The target is a bacterial dUTP diphosphatase, with the sequence: MTEDAPVLRVKRLRPGARLPTRATEGAAGLDLYACLDGDLTLGPDPVLVPTGIAIELPPGYEAQVRPRSGLSAQGVAVAFGTIDADYRGEVLVTMYTVGTRPPHTVHHGDRIAQLVVARVESPLVQEADELSSTARGPGGHGSTGR

The starting binder is a nanobody, numbered sequentially rather than by an antibody scheme: AVQLQASGGGFVQPGGSLRLSCAASGFTSGILAMGWFRQAPGKEREFVSYILWKTGTTYYEDSVKGRFTISRDNSKNTVYLQMNSLRAEDTATYYCAANTGLHFSGRPSDFDYWGQGTQVTVSS

A model of the two together, with the target as the first chain:
């Protein structure tokens, strides 16, 4: 049995926006690109970096904004973000530098993050007095009532 | 204490103009975005406009595009809303709001701080 792949619809909001692209066929994420009028210097204070695109997800899906490993290695952080299926605004990426790293310049068209599209469930929340047993057991910090 | 102080409301005839301002004070972390929402009596609060603080990128609700302009003055931590070609339907309390968190998707729930509001009344 083969399920059809979900379709990500993308709208360019400004002429300079670039569509998300997959670096390899097996990559989990799609590259997101900055859409800027000029260079943007990142420091330790967070900044919203626009991509110039909006997206449409099918019901039951979310999109996640995740950092790129290359930028993370340089001390450039991307705040992890969830995009719900009903969001139609511009995709924005929160970015900053960590620690004592030097300022980082983002140019228009730079790859700044990745977008991962995933199914999401909407479970009902039920309080329980007891949880089922597992082979692993209650091995964490498992004091009750604390 | 964190405060958003909105001003500039008033009475105006249809077709008239008003300029709202909102001064932000007491913030210890950077502002990521500021914006305006409005609420008429008996109705839900609705999005009007917001601006990304660093880049100056602007966003508008469809019914105000071309009539309203949002801007900011970083040196005064102040956001403005120039409202032109006002209509009776624009009558509402206008609230300014700010986001300082690390997560922002443009939703009303992403705005952490809210001002008290300023009344705009458009009537003949």
């Amino acid at each position: 049995m083969t399920e059809d792949a979900p379709v990500l619809r993308v709208k360019r909001l400004r002429p300079g926006a670039r569509l998300p692209t997959r670096a390899t066929e097996g990559a989990a994420g799609l590259d997101l690109y900055a859409c800027l009028d000029g260079d943007l210097t990142l420091g330790p204070d967070p900044v919203l970096v626009p991509t110039g695109i909006a997206i449409e997800l099918p019901p039951g899906y979310e999109a996640q904004v995740r950092p790129r490993s290359g930028l993370s290695a340089q001390g450039v952080a991307v705040a992890f973000g969830t995009i719900d299926a009903d969001y139609r605004g511009e995709v924005l990426v929160t970015m900053y530098t960590v620690g004592t790293r030097p300022p980082h310049t983002v140019h228009h068209g730079d790859r700044i993050a990745q977008l991962v599209v995933a199914r999401v469930e909407s479970p009902l929340v039920q309080e329980a007095d007891e949880l089922s047993s597992t082979a692993r057991g209650p091995g964490g910090h498992g004091s009750t009532g604390r | 204490a964190v405060q958003l102080q909105a001003s500039g409301g008033g009475f105006v005839q249809p077709g008239g103009s008003l300029r709202l301002s909102c001064a932000a004070s007491g913030f210890t972390s950077g502002i990521l975005a500021m914006g305006w929402f409005r609420q008429a009596p008996g109705k839900e609060r609705e999005f009007v406009s917001y601006i990304l603080w660093k880049t100056g990128t602007t966003y508008y609700e469809d019914s105000v595009k071309g009539r309203f302009t949002i801007s900011r003055d970083n040196s005064k931590n102040t956001v403005y809303l120039q409202m032109n070609s006002l209509r009776a339907e624009d009558t509402a309390t206008y609230y300014c709001a700010a986001n300082t968190g690390l997560h922002f998707s443009g939703r009303p729930s992403d705005f952490d701080y809210w001002g008290q509001g300023t009344q705009v009344t458009v009537s003949s």

All structures and binding outcomes described here come from computation, not experiment.

The first mutant changes K to R at binder position 54, in CDR2, where the lysine rests against target L40 and V47. With this substitution, the predicted affinity rises, and the mutant becomes the reference, the best design so far. Arginine keeps both contacts and adds a hydrogen bond to the backbone of target T41, which its longer reach probably allows.

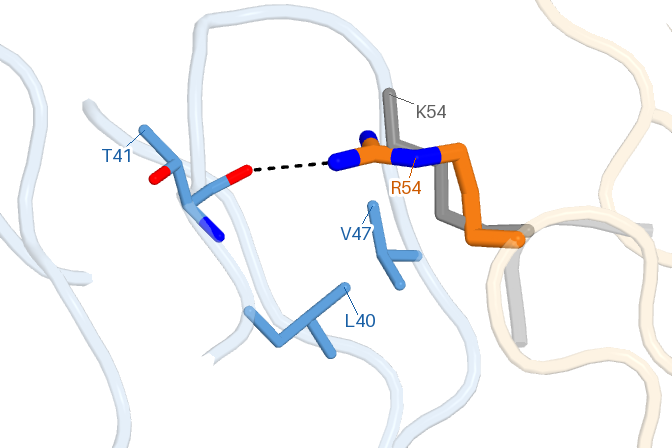
K to R at position 54 beside target L40, T41 and V47, with the old side chain in gray, the new in orange and target residues in blue. Here and below, any dashes link polar atoms that lie close in one sampled model; the discussion ignores those that don't recur across predictions.

In CDR3, R to K at position 107 replaces a residue that forms salt bridges with target D84 and D86. Carrying lysine, the binder is expected to attach about as firmly, and the reference stands. Only the bridge to D84 remains, suggesting that the one to D86 adds little.

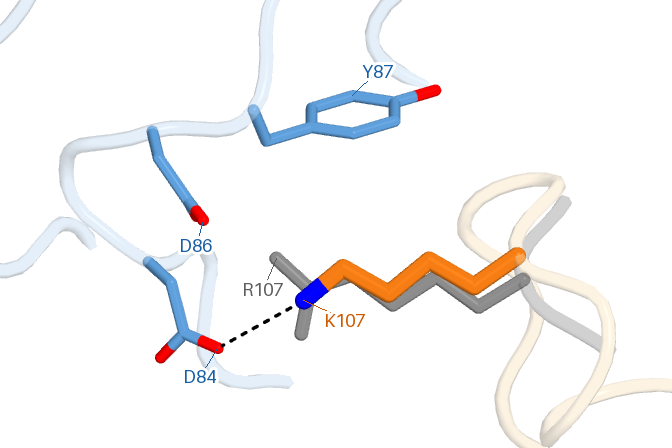
R to K at position 107, with target D84, D86 and Y87.

The next mutant combines G to S at position 30 in CDR1 with L to F at 102, H to G at 103 and G to L at 106 in CDR3. Beforehand, binder G30 and H103 graze target D45 and T82, respectively, and G106 has no stable partner. Binder L102 lies against target P46 and makes a backbone hydrogen bond to T94. Together, the substitutions render the binder more potent in predicted binding, and all are carried forward.

F102 spreads over target P46, A79, T94 and Y96, while G103 takes over the hydrogen bond to T94. L106 covers target L48 and L92 and makes a backbone hydrogen bond to Y87. In CDR2, T57 meets target P50, and Y59 moves from target E90 to L13 and G89. Greater burial of nonpolar surface is a plausible cause, though no single substitution can be credited.

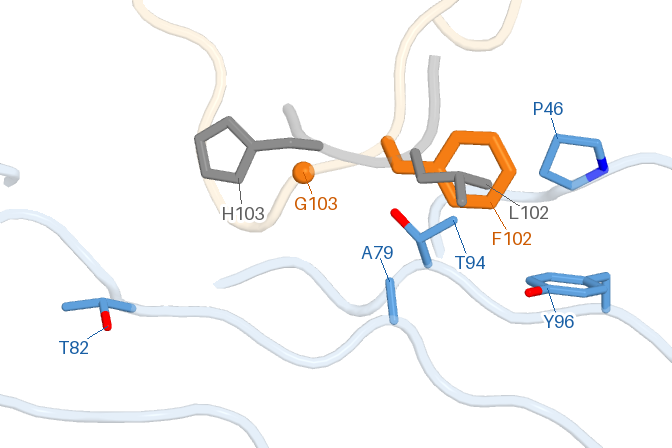
L to F at position 102 and H to G at 103, with target P46, A79, T82, T94 and Y96.

L to F at position 106 alters the residue now covering target L48 and L92 and bonded to Y87. When it is introduced into the reference, modelled binding weakens. Phenylalanine still touches both leucines, but the backbone hydrogen bond disappears and CDR2 contacts rearrange, so the ring may fit only by displacing the binder.

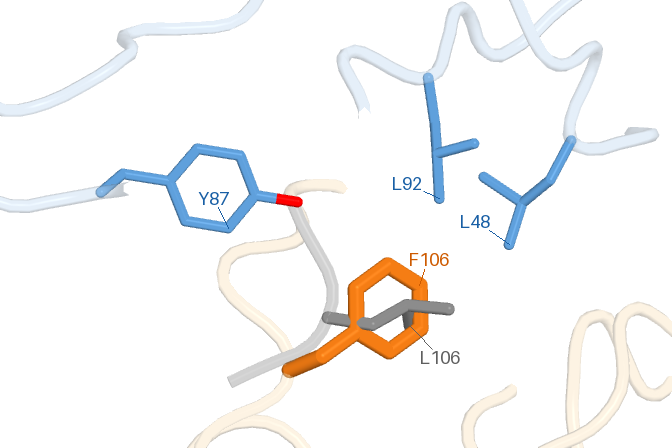
L to F at position 106, with target L48, Y87 and L92.

Y to T at position 50 is paired with Y to W at 59. Binder Y50 skims target Y87, E90 and L92, while Y59 sits against target L13 and G89. With this pair, computed affinity falls sharply. T50 makes no lasting contact, W59 turns to target L92 and E90, hydrogen bonding to the latter, and binder L106 loses target L48. The new bond apparently cannot offset the lost packing.

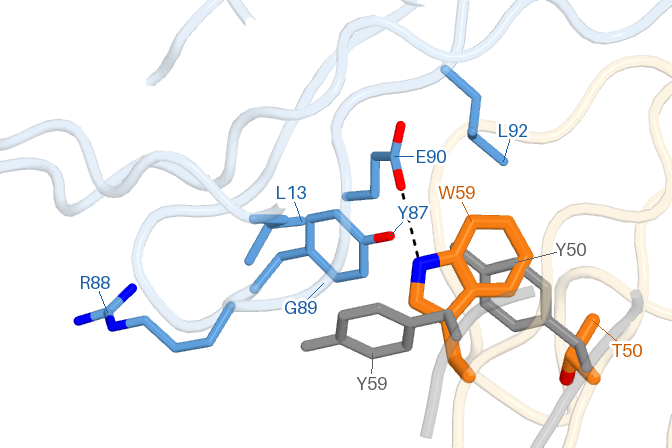
Y to T at position 50 and Y to W at 59, with target L13, Y87, G89, E90 and L92.

Another mutant joins S to L at position 105 with F to Y at 111. The serine contacts target Y87, whereas the phenylalanine has no persistent target contact. Carrying both, the binder is predicted to attach more firmly, and it becomes the reference. L105 occupies target L48 and L92, L106 now lies against target Y87 and G89, and binder F104 gains target T82, I83 and Y87. Contacts with target V65 and Y96 and the hydrogen bond to T94 are lost. Since Y111 still has no partner, the likelier contributor is L105, whose aliphatic side chain suits the target's leucines.

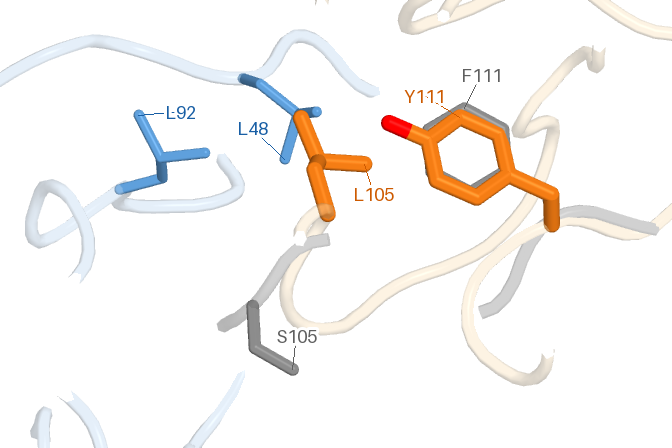
S to L at position 105 and F to Y at 111, with target L48 and L92 and the old binder overlaid on the new pose.

Y to F at position 50, T to F at 57, F to S at 102 and L to M at 105 are then made together. In that order, the old residues lightly brush target E90 and L92, touch P50, cover P46, A79 and T94, and rest on L48 and L92. The set renders the binder far less potent in modelled binding. F57 adds target R14, L36 and D37, and M105 keeps the leucine's partners, but F50 has no stable contact and S102 only grazes target L48. Removing the ring at 102 may be costly, although its effect is not isolated.

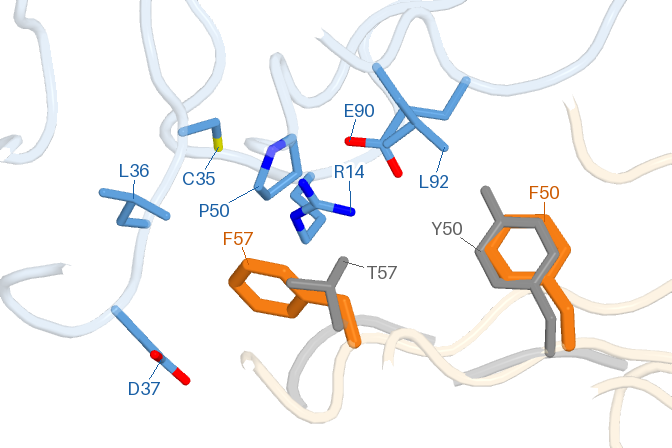
T to F at position 57 and Y to F at 50, with target R14, L36, D37, P50, E90 and L92.

L to V at position 106 shortens the side chain lying against target Y87 and G89. When this enters the reference, predicted binding is weakened. Valine retains Y87 but seems too short to reach G89, and binder F104 trades target T82 for L92.

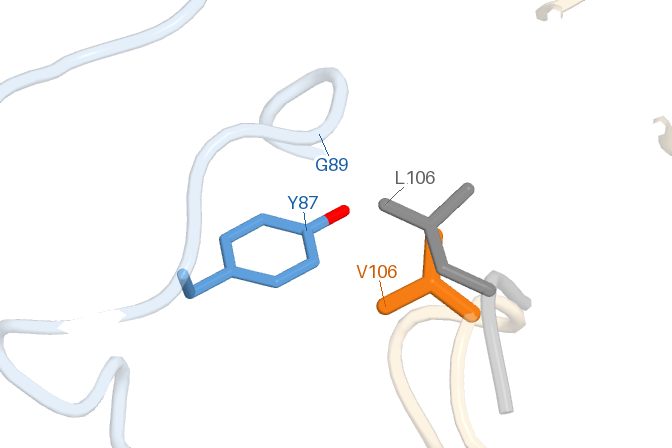
L to V at position 106, with target Y87 and G89.

T to Y at position 57 accompanies F to L at 104. The threonine touches target P50, and the phenylalanine spans target T82, I83 and Y87. With these substitutions, the expected affinity falls. Y57 adds target R14 and hydrogen bonds to D37, but L104 keeps only target Y87, and binder Y59 loses target L13. Reduced packing may outweigh the polar gains.

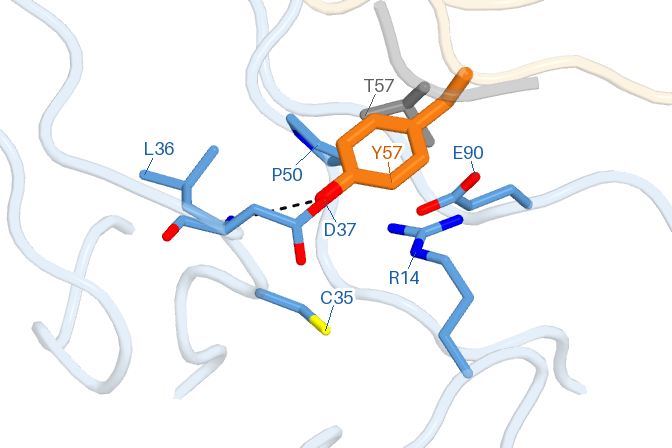
T to Y at position 57, with target R14, D37 and P50.

L to Y at position 106 again replaces the leucine on target Y87 and G89. Carrying tyrosine, the binder is predicted to attach much less firmly. The ring touches Y87 but not G89. Taken with phenylalanine and valine, this suggests a site that depends on leucine's particular shape.

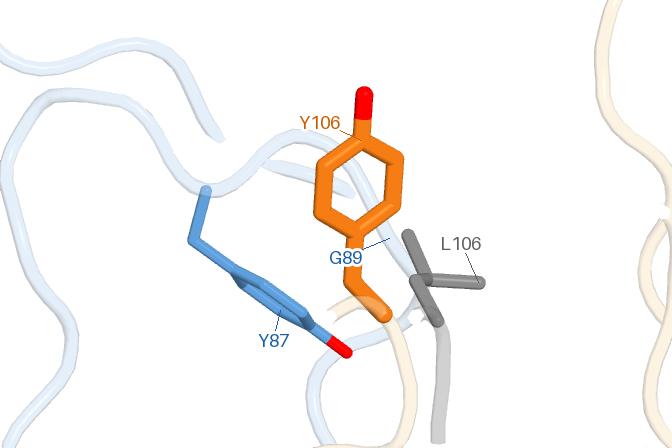
L to Y at position 106, with target Y87 and G89.

The following mutant carries Y to W at position 50, L to V at 52, F to L at 102 and L to Q at 106. In the reference, these positions respectively skim target E90 and L92, cover L48, P50 and L92, span P46, A79 and T94, and meet Y87 and G89. When the group is introduced, computed binding is greatly weakened. W50 settles against target E90 and L92, and Q106 hydrogen bonds to the backbone of target G89. However, V52 retains only target L48 and L102 loses target P46, so thinner hydrophobic coverage is a likely cause.

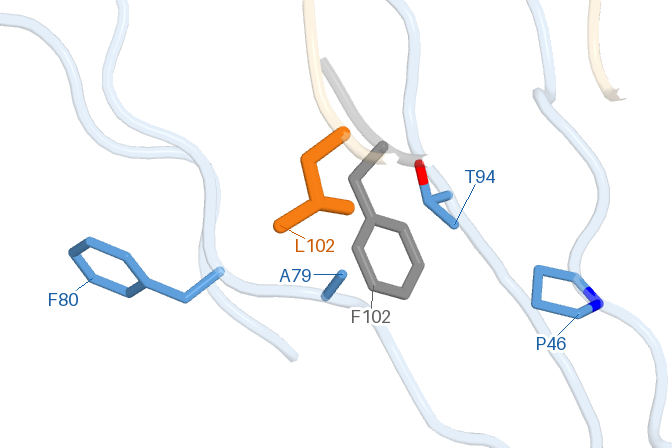
F to L at position 102, with target P46, A79, F80 and T94.

S to G at position 30 is combined with R to G at 54, T to I at 57 and F to R at 102. Binder S30 has no stable partner, R54 engages target L40, T41 and V47, T57 touches target P50, and F102 covers target P46, A79 and T94. With this combination, predicted affinity falls steeply. I57 adds target R14, but G54 and R102 scarcely reach the target. Losing both the hydrogen bond at 54 and the packing at 102 probably matters most.

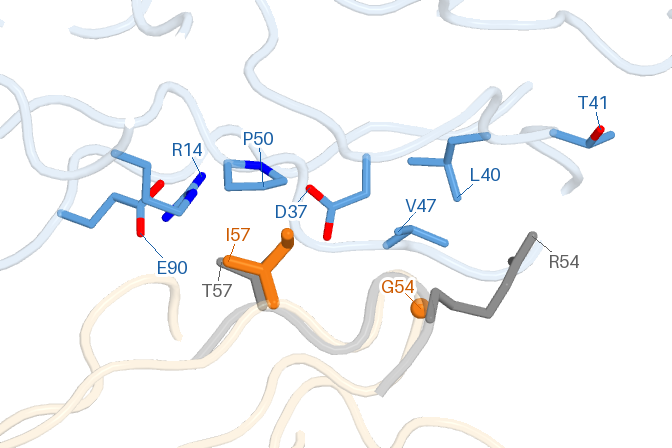
T to I at position 57 and R to G at 54, with target R14, L40, T41, V47 and P50.

T to Q at position 57 changes only the residue resting on target P50. Carrying glutamine, the binder is expected to attach far less firmly. Q57 leaves P50 for target L48 and hydrogen bonds to its backbone. The contacts alone do not explain so large a loss, though a compact side chain may fit this site better.

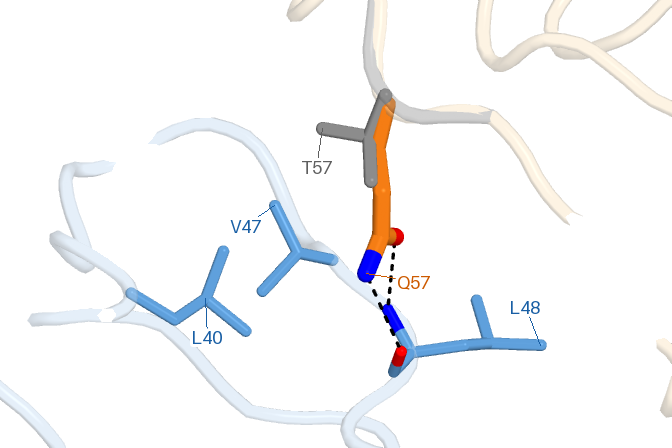
T to Q at position 57, with target L40, V47 and L48 and the old binder overlaid on the new pose.

Y to V at position 59 and F to V at 104 replace one ring on target L13 and G89 and another on target T82, I83 and Y87. The pair renders the binder less potent in predicted binding. V59 merely brushes target E90, and V104 holds only target Y87. Valine appears too small to span either surface.

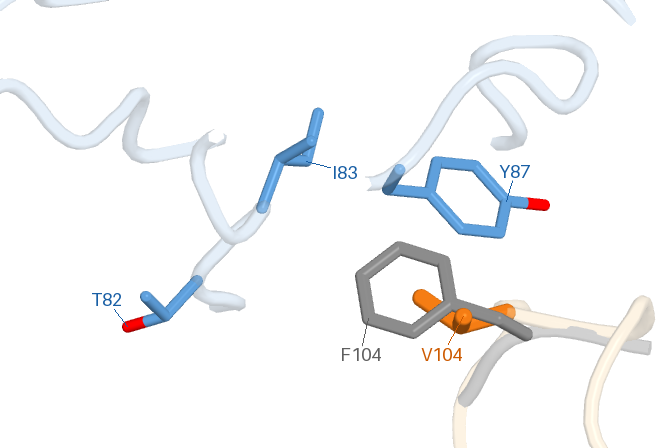
F to V at position 104, with target T82, I83 and Y87.

Within CDR2, L to M at position 52, R to Y at 54, T to F at 55 and Y to S at 59 come together. Binder L52 contacts target L48, P50 and L92, R54 engages target L40, T41 and V47, T55 touches target L40, and Y59 meets target L13 and G89. When these enter the reference, modelled binding is severely weakened. The binder cannot be placed reliably on the target, so no contacts are available to explain the loss.

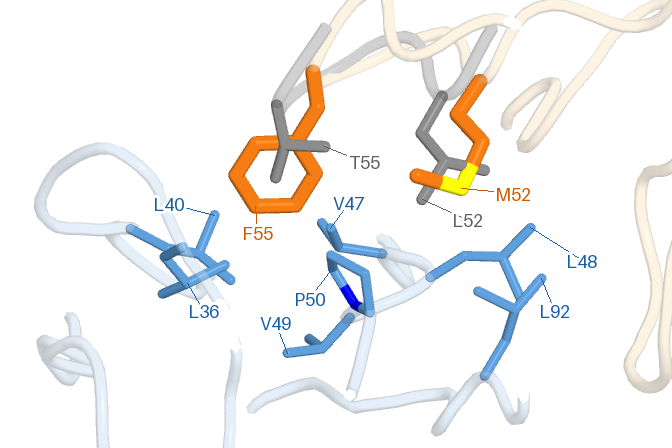
T to F at position 55 and L to M at 52, with target L36, L40, L48, P50 and L92.

T to V at position 55 swaps a hydroxyl for a methyl on the residue touching target L40. With valine, predicted affinity stays about where it was, and the reference is kept. V55 adds target L36 and P50 while binder R54 loses target L40, changes that may cancel.

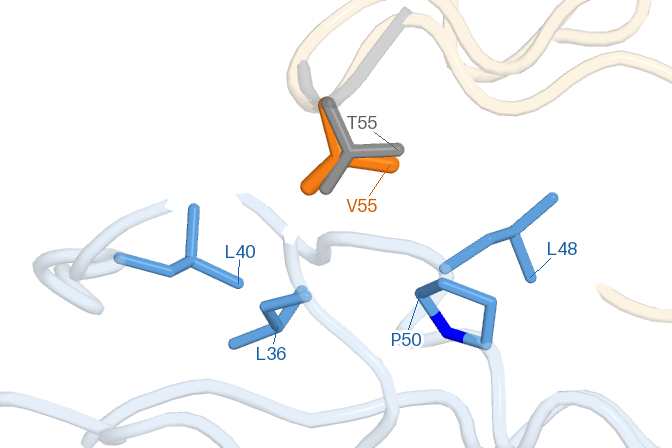
T to V at position 55, with target L36, L40, L48 and P50.

The best design overall carries the new residues S30, R54, F102, G103, L105, L106 and Y111. Its interface is modelled with confidence, and its predicted binding is far better than that of the starting nanobody. Its sequence is: AVQLQASGGGFVQPGGSLRLSCAASGFTSSILAMGWFRQAPGKEREFVSYILWRTGTTYYEDSVKGRFTISRDNSKNTVYLQMNSLRAEDTATYYCAANTGFGFLLRPSDYDYWGQGTQVTVSS

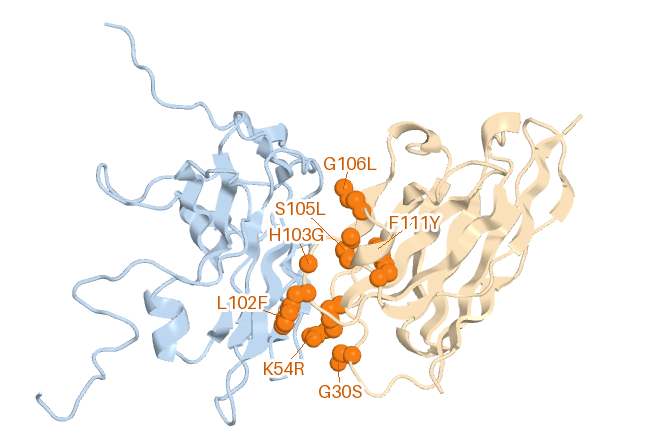
The final complex, with the target in pale blue, the binder in pale orange and side chains that differ from the start as orange spheres.

The predictions favor a binder that covers the target's nonpolar surface around P46, L48, P50 and L92 with closely fitting side chains. Binder leucines at 32, 52 and 105 converge on target L48. Phenylalanine at 102 extends coverage to target A79 and T94, and at 104 to target T82, I83 and Y87, while tyrosine at 59 reaches target L13 and G89. Support for these rings comes only from combined substitutions. Single substitutions support arginine at 54, which bonds to the backbone of target T41, leucine over valine or an aromatic residue at 106, and threonine over glutamine at 57. Position 55 tolerates threonine or valine, and 107 arginine or lysine. The predictions disfavor shrinking the aromatic contacts, enlarging position 57, and accepting new hydrogen bonds at the expense of established packing.